The target is a cysteine-rich CPCC domain-containing protein: MYQCLVCGFSFLEEQPYDKDYVGSFEICGCCGFQYGYDDYDRPDINYKQLSKEEAVMLSHKIYREEWRQQGFPVFDPSLFDKRDLLNCCLSVVSMNEHLKKRGLL

The starting binder is a nanobody, numbered sequentially along its chain: EVKLVESGGGLVQPGGSLRLSCAASGFPFNFRVRGWYRQTPGKQRDLVADIEGVDDRLYGDSVKGRFTISRDNTKNTVYLQMNSLKPEDTAVYYCARGVWKSGEEAYYWGQGTQVTVSS

Structure prediction before any mutation:
Amino acid sequence: MYQCLVCGFSFLEEQPYDKDYVGSFEICGCCGFQYGYDDYDRPDINYKQLSKEEAVMLSHKIYREEWRQQGFPVFDPSLFDKRDLLNCCLSVVSMNEHLKKRGLL
Amino acid sequence: EVKLVESGGGLVQPGGSLRLSCAASGFPFNFRVRGWYRQTPGKQRDLVADIEGVDDRLYGDSVKGRFTISRDNTKNTVYLQMNSLKPEDTAVYYCARGVWKSGEEAYYWGQGTQVTVSS
């Protein structure tokens, strides 16, 4: 299992990218980010002025902040104990701590 | 859960036009629909059109030049403009998004909308 570069959980079955930053097309079951789609299809990123690495890293940062602002909704609730979810969302306090420990917040 | 809903199908005469719509709901991050497929009875679903990126579109050979896929990111809605319709375009049309899961390709599908081209 590989770590998701957006949420920091190791729910990925595939490496998110190859050496050329081609995404796996896997959806992270926690945050819902799809590698190869949600990184390269953002109208708020100028892909002509950024390297592939810069663009995907920026896409992760923007998606993560959007995810946090909506209260950390879980894409696949079956990955979590029901007691850890409120209306299909993870705890804001726990998730802010989780992200800070991983340098993602 | 993510839900995809197609609309805009119906009965139309040959040479006519229809515009199909697909909306995604259930996950808050604009779960963007990527493509349209169609199926006739007894056959597999065939690719009609796909959004490969911000400016990139792919079309099936039989519809190229007649069909146009577009997306409104503010409404999380994908459209299929179908012009110069022919009887062979009669099918159930599905919107879809592909995913890689457990070493194989899978899809999120809508329920489908019937398009019938007949005089």

All structures and outcomes here are computational predictions, and none comes from an assay.

The first variant, G98->P/Y108->V, is predicted to bind more weakly than the starting nanobody, which serves as the template until a variant outranks it. In the template's CDR3, the backbone of G98 hydrogen-bonds to target Q34, and Y108 rests against target F75. The variant cannot be placed reliably on the target. Proline may distort the backbone, and valine may fall short of the target ring, but the two effects cannot be separated.

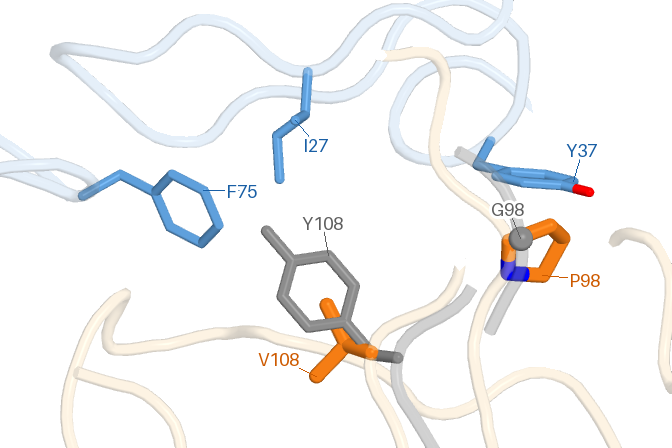
G98->P/Y108->V near target I27, Y37 and F75, with old side chains in gray, new ones in orange and target residues in blue. Here and below, any dashes link polar atoms that lie close in one sampled model; some don't hold up in repeat predictions, and the text doesn't count them.

The F31->K mutation in CDR1 badly hurts predicted binding. Binder F31 lies against target I27 and F75, whereas lysine yields no dependable model of the complex. Burying a charge between these hydrophobic side chains is probably costly.

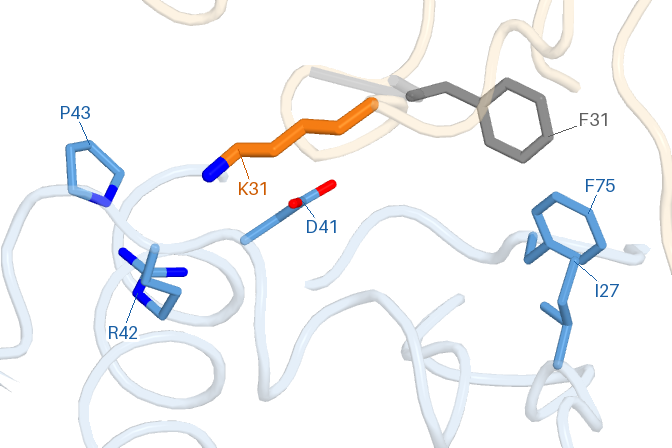
F31->K with target I27, D41, R42, P43 and F75.

Built from the same template, F27->W/G98->D is computed to be neither stronger nor weaker. In CDR1, tryptophan keeps phenylalanine's contacts with target P73, V74 and F75, and touches target C31 in place of G32. Binder D98 retains the hydrogen bond to target Q34, plausibly because a bond made by the backbone can survive a change of side chain.

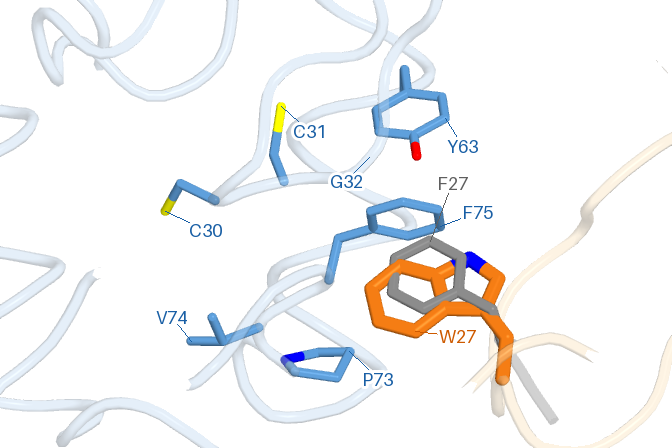
F27->W with target C31, G32, P73, V74 and F75.

For R34->K/G98->S, modelled binding is on par with the template's. Lysine at CDR1 position 34 leans on target Y37 as arginine does, and S98 preserves the backbone bond to target Q34. Arginine and lysine are both long, flexible and positive, which may be why one can stand in for the other.

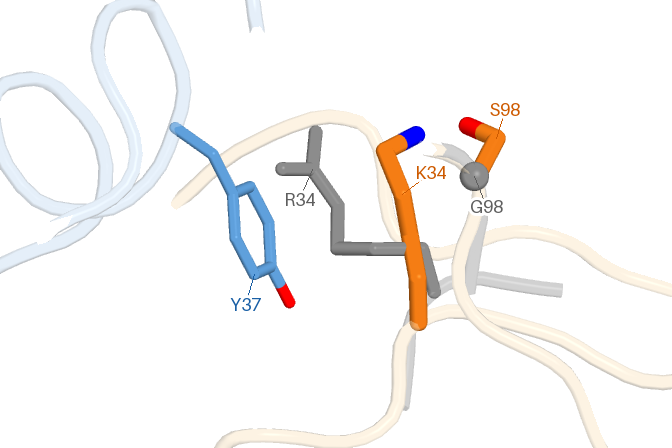
R34->K/G98->S with target Y37.

The R34->H mutation sharply reduces predicted binding. Arginine's contact with target Y37 gives way to a complex too uncertain to interpret. Histidine is shorter than arginine or lysine and mostly uncharged at neutral pH, so this position appears to need reach, positive charge or both.

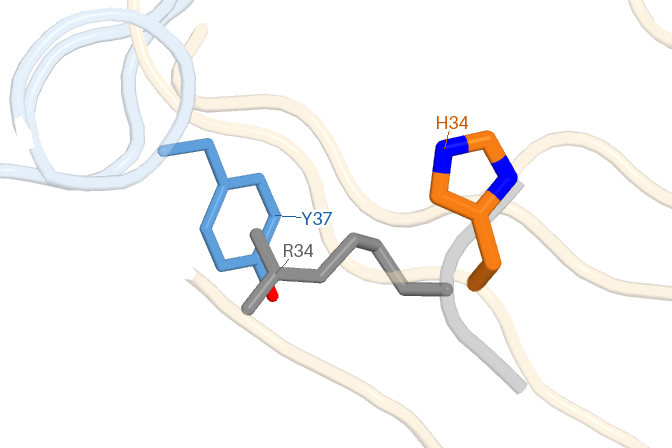
R34->H overlaid on the template's pose, beside target Y37.

Set against the template, F29->R is expected to be the weaker binder. F29, in CDR1, nestles against Y63, E66, W67 and Q70 on a target helix, while the arginine variant finds no convincing placement. Although arginine could in principle pair with the glutamate, a surface built around two aromatic residues seems to prefer another ring.

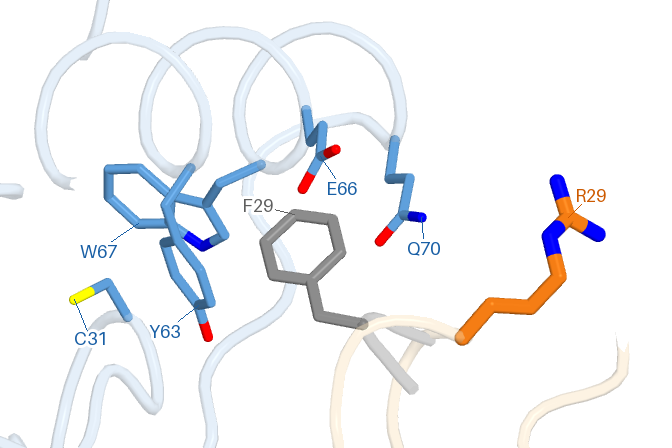
F29->R with target C31, Y63, E66, W67 and Q70.

With W100->R in CDR3, predicted binding is stronger than the template's, and this variant becomes the new template. Both residues lie against target F25 and form a backbone-to-backbone hydrogen bond with it, so the contacts do not explain the gain. A positive side chain may simply suit a site rich in acidic residues.

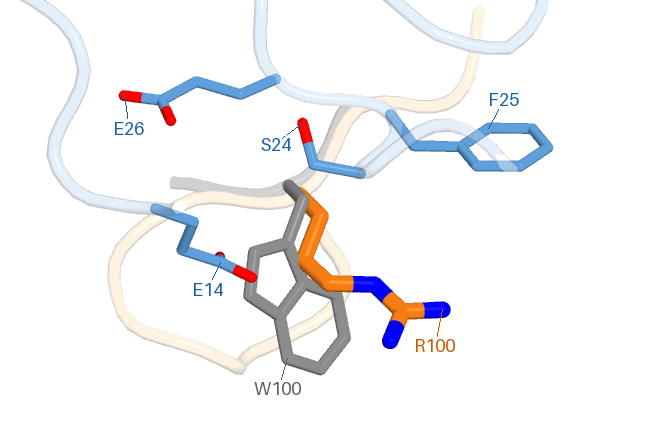
W100->R with target E14, S24, F25 and E26.

The F29->I mutation greatly weakens computed binding. In the current template, F29 touches target Y63, E66, W67, Q70 and P73, but with isoleucine the binder's position is unresolved. Since arginine and isoleucine both lose ground, the flat aromatic shape probably matters, and hydrophobicity alone seems insufficient.

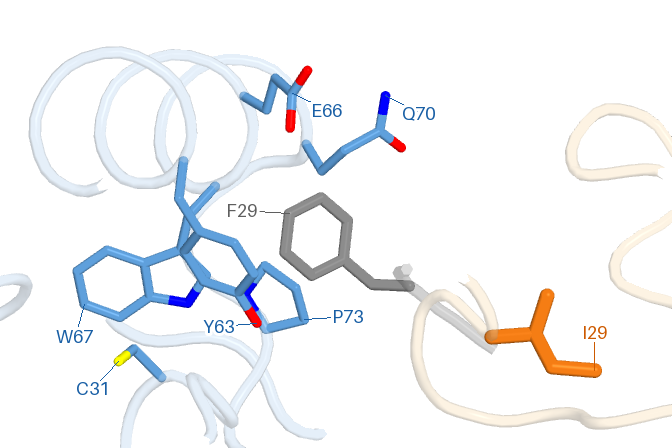
F29->I overlaid on the template's pose, with target Y63, E66, W67, Q70 and P73.

Made from the same template, V99->Y is the stronger binder by prediction and is carried forward. This CDR3 residue contacts target I27 before and after, and tyrosine's broader ring may cover that hydrophobic side chain better. CDR1 shifts too: binder P28 now meets target P73, while binder R32 loses a salt bridge with target D38 and comes near the like-charged target R42. A design can thus improve overall even when some local changes look unfavorable.

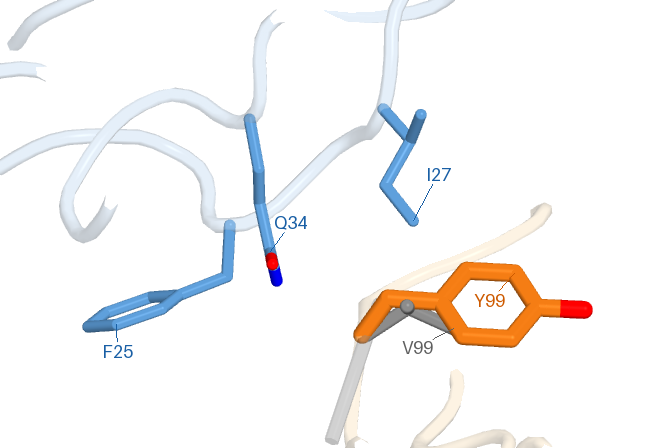
V99->Y with target F25, I27 and Q34.

For E105->W, computed binding is level with that of the template, which is retained. The CDR3 glutamate has no consistent partner on the target, whereas tryptophan reaches target F25. An added contact need not bring a benefit, perhaps here because binder R100 already engages that ring.

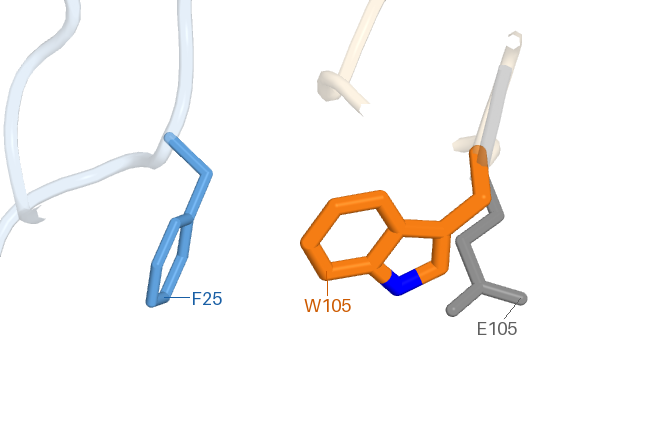
E105->W with target F25.

The G53->L/R100->Y pair hurts predicted binding. In CDR2, G53 only grazes target Y40 and D41, while leucine presses against both and against Y37. Y100 keeps arginine's backbone bond and packing with target F25. Elsewhere, binder R32 is no longer close to target R42, and binder V54 loses contact with target R42 and P43. Leucine's bulk may displace CDR2, or the charge at position 100 may be missed, but this variant cannot tell us which.

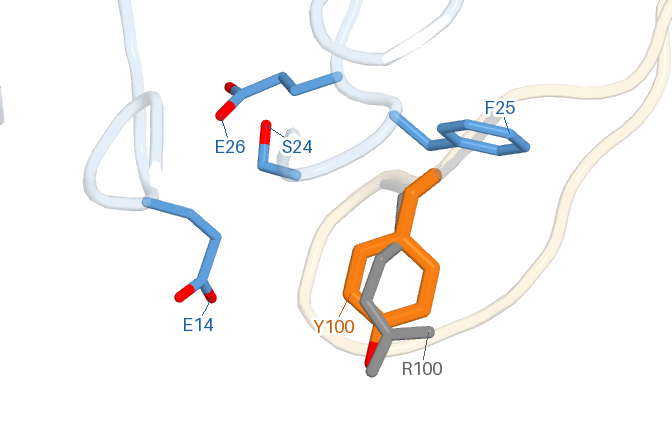
R100->Y with target E14, S24, F25 and E26.

Introduced alone, G53->S gives a binder modelled as neither stronger nor weaker, so the template stays. Serine turns glycine's glancing touch on target Y40 into real packing, and neighboring V54 gains a backbone-to-backbone hydrogen bond with that tyrosine. A small side chain appears to fit, though these contacts bring no clear advantage by themselves.

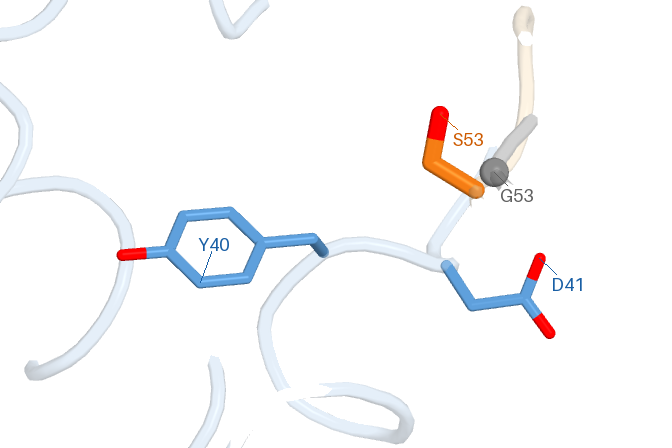
G53->S with target Y40 and D41.

With R32->K in CDR1, expected binding matches the template's. Arginine forms a salt bridge with target D41 and a hydrogen bond to its backbone, but also sits near the positive target R42. Lysine keeps only the salt bridge. The lost bond and the relieved repulsion may roughly cancel, and the template keeps R32.

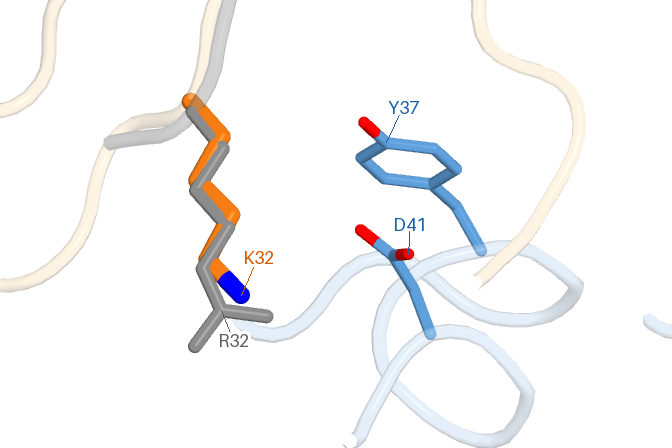
R32->K with target Y37 and D41.

The R34->I mutation severely damages predicted binding. Arginine lies along target Y37, while isoleucine leaves no trustworthy bound arrangement. Taken with the lysine and histidine results, this suggests that a long, positive side chain serves here in a way that a short hydrophobic one cannot.

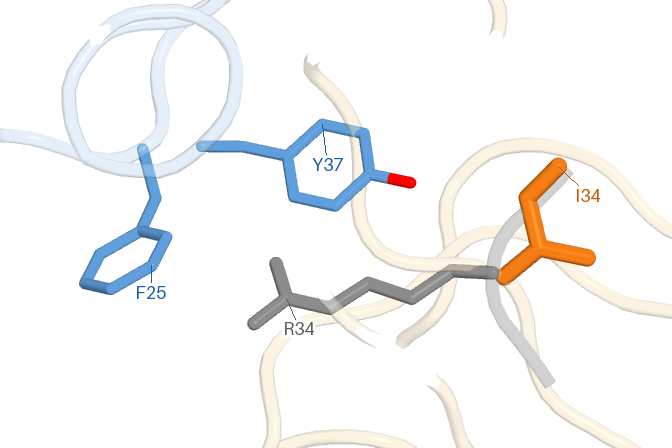
R34->I overlaid on the template's pose, with target F25 and Y37.

Compared with the template, the CDR2 variant E52->I/G53->S is computed to be the stronger binder, and it takes over as template. E52 has no stable target contact, whereas isoleucine brushes target G36 and Y37, and S53 again settles against target Y40. In CDR1, binder P28, N30 and R34 gain contacts with target F75, Y63 and D41, respectively. Binder F27 lets go of target G32 and P73, and framework V2 leaves target F75.

Because G53->S alone is neutral, the gain points to E52->I, by itself or in concert with serine. Isoleucine makes so little contact that the benefit may come from removing a negative charge near an acidic surface.

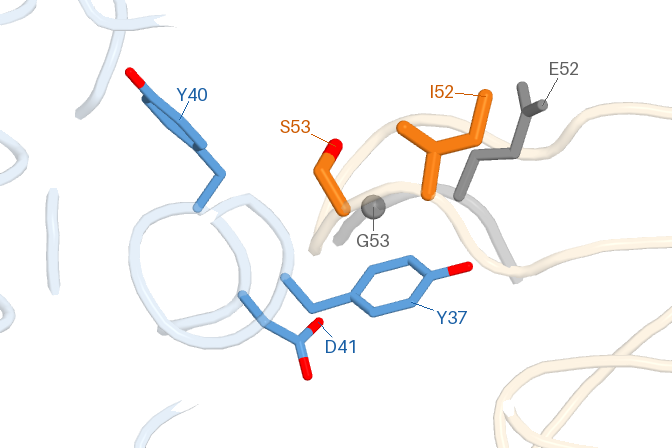
E52->I/G53->S with target Y37, Y40 and D41.

For R100->S, predicted binding is far weaker than the template's. In this template, R100 forms a salt bridge with target E14 as well as its backbone bond and packing with F25. Serine merely skims target F25, I27 and Q34. The losses spread along CDR3: G98 and S102 give up their backbone bonds to target Q34 and E13, and Y99 leaves target I27. New contacts from binder R32, D50 and R97 to target D41, Y37 and I27, respectively, do not compensate. Tryptophan, arginine and tyrosine all preserve the bond to F25, so a large side chain probably helps seat the loop.

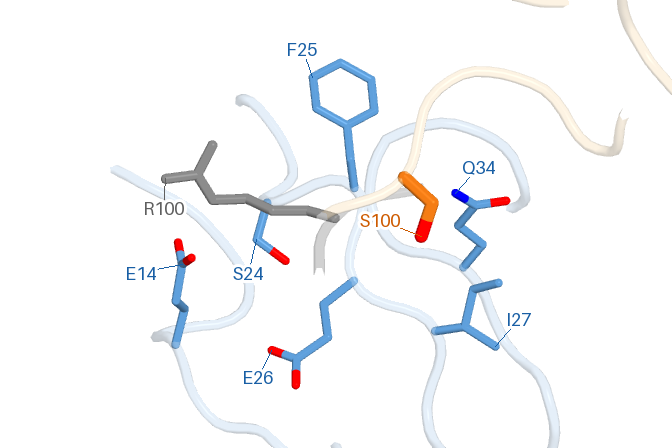
R100->S with target E14, F25, I27 and Q34.

The best design overall carries E52->I/G53->S/V99->Y/R100 in place of W100, and is predicted to bind far better than the start: EVKLVESGGGLVQPGGSLRLSCAASGFPFNFRVRGWYRQTPGKQRDLVADIISVDDRLYGDSVKGRFTISRDNTKNTVYLQMNSLKPEDTAVYYCARGYRKSGEEAYYWGQGTQVTVSS

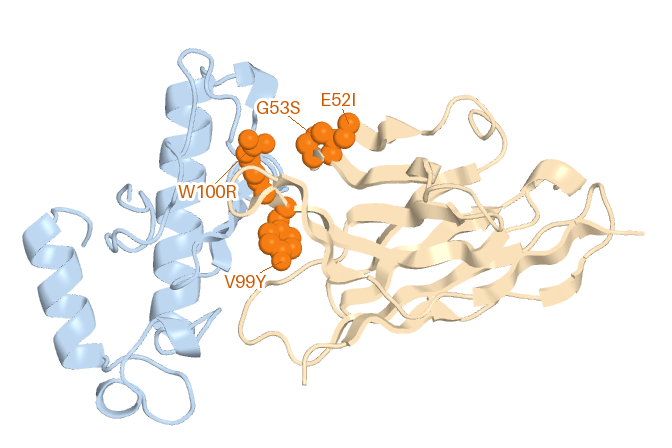
The whole final complex, with the target in pale blue, the binder in pale orange and side chains that differ from the start as orange spheres.

The predictions favor a binder that meets this target's hydrophobic patches with aromatic rings and its acidic residues with long, positive side chains. In CDR1, that means F29 against the target helix bearing Y63 and W67, F31 against target F75, and arginine or lysine at position 34 beside target Y37. In CDR3, they favor tyrosine at 99 over target I27 and arginine at 100 by target F25 and E14, with the loop's backbone bonded to target E13, F25 and Q34. Binder R71 and R97 form salt bridges with target D41 and D38, though no variant tests them. In CDR2, isoleucine at 52 paired with serine at 53 ranks best.

Binder positions 27, 32, 98 and 105 tolerate at least some substitution. The predictions argue against giving up the rings at 29 and 31, placing a shorter, uncharged residue at 34, or shrinking 100 to serine. The pairs G98->P/Y108->V and G53->L/R100->Y are also disfavored, although neither loss can be assigned to a single mutation.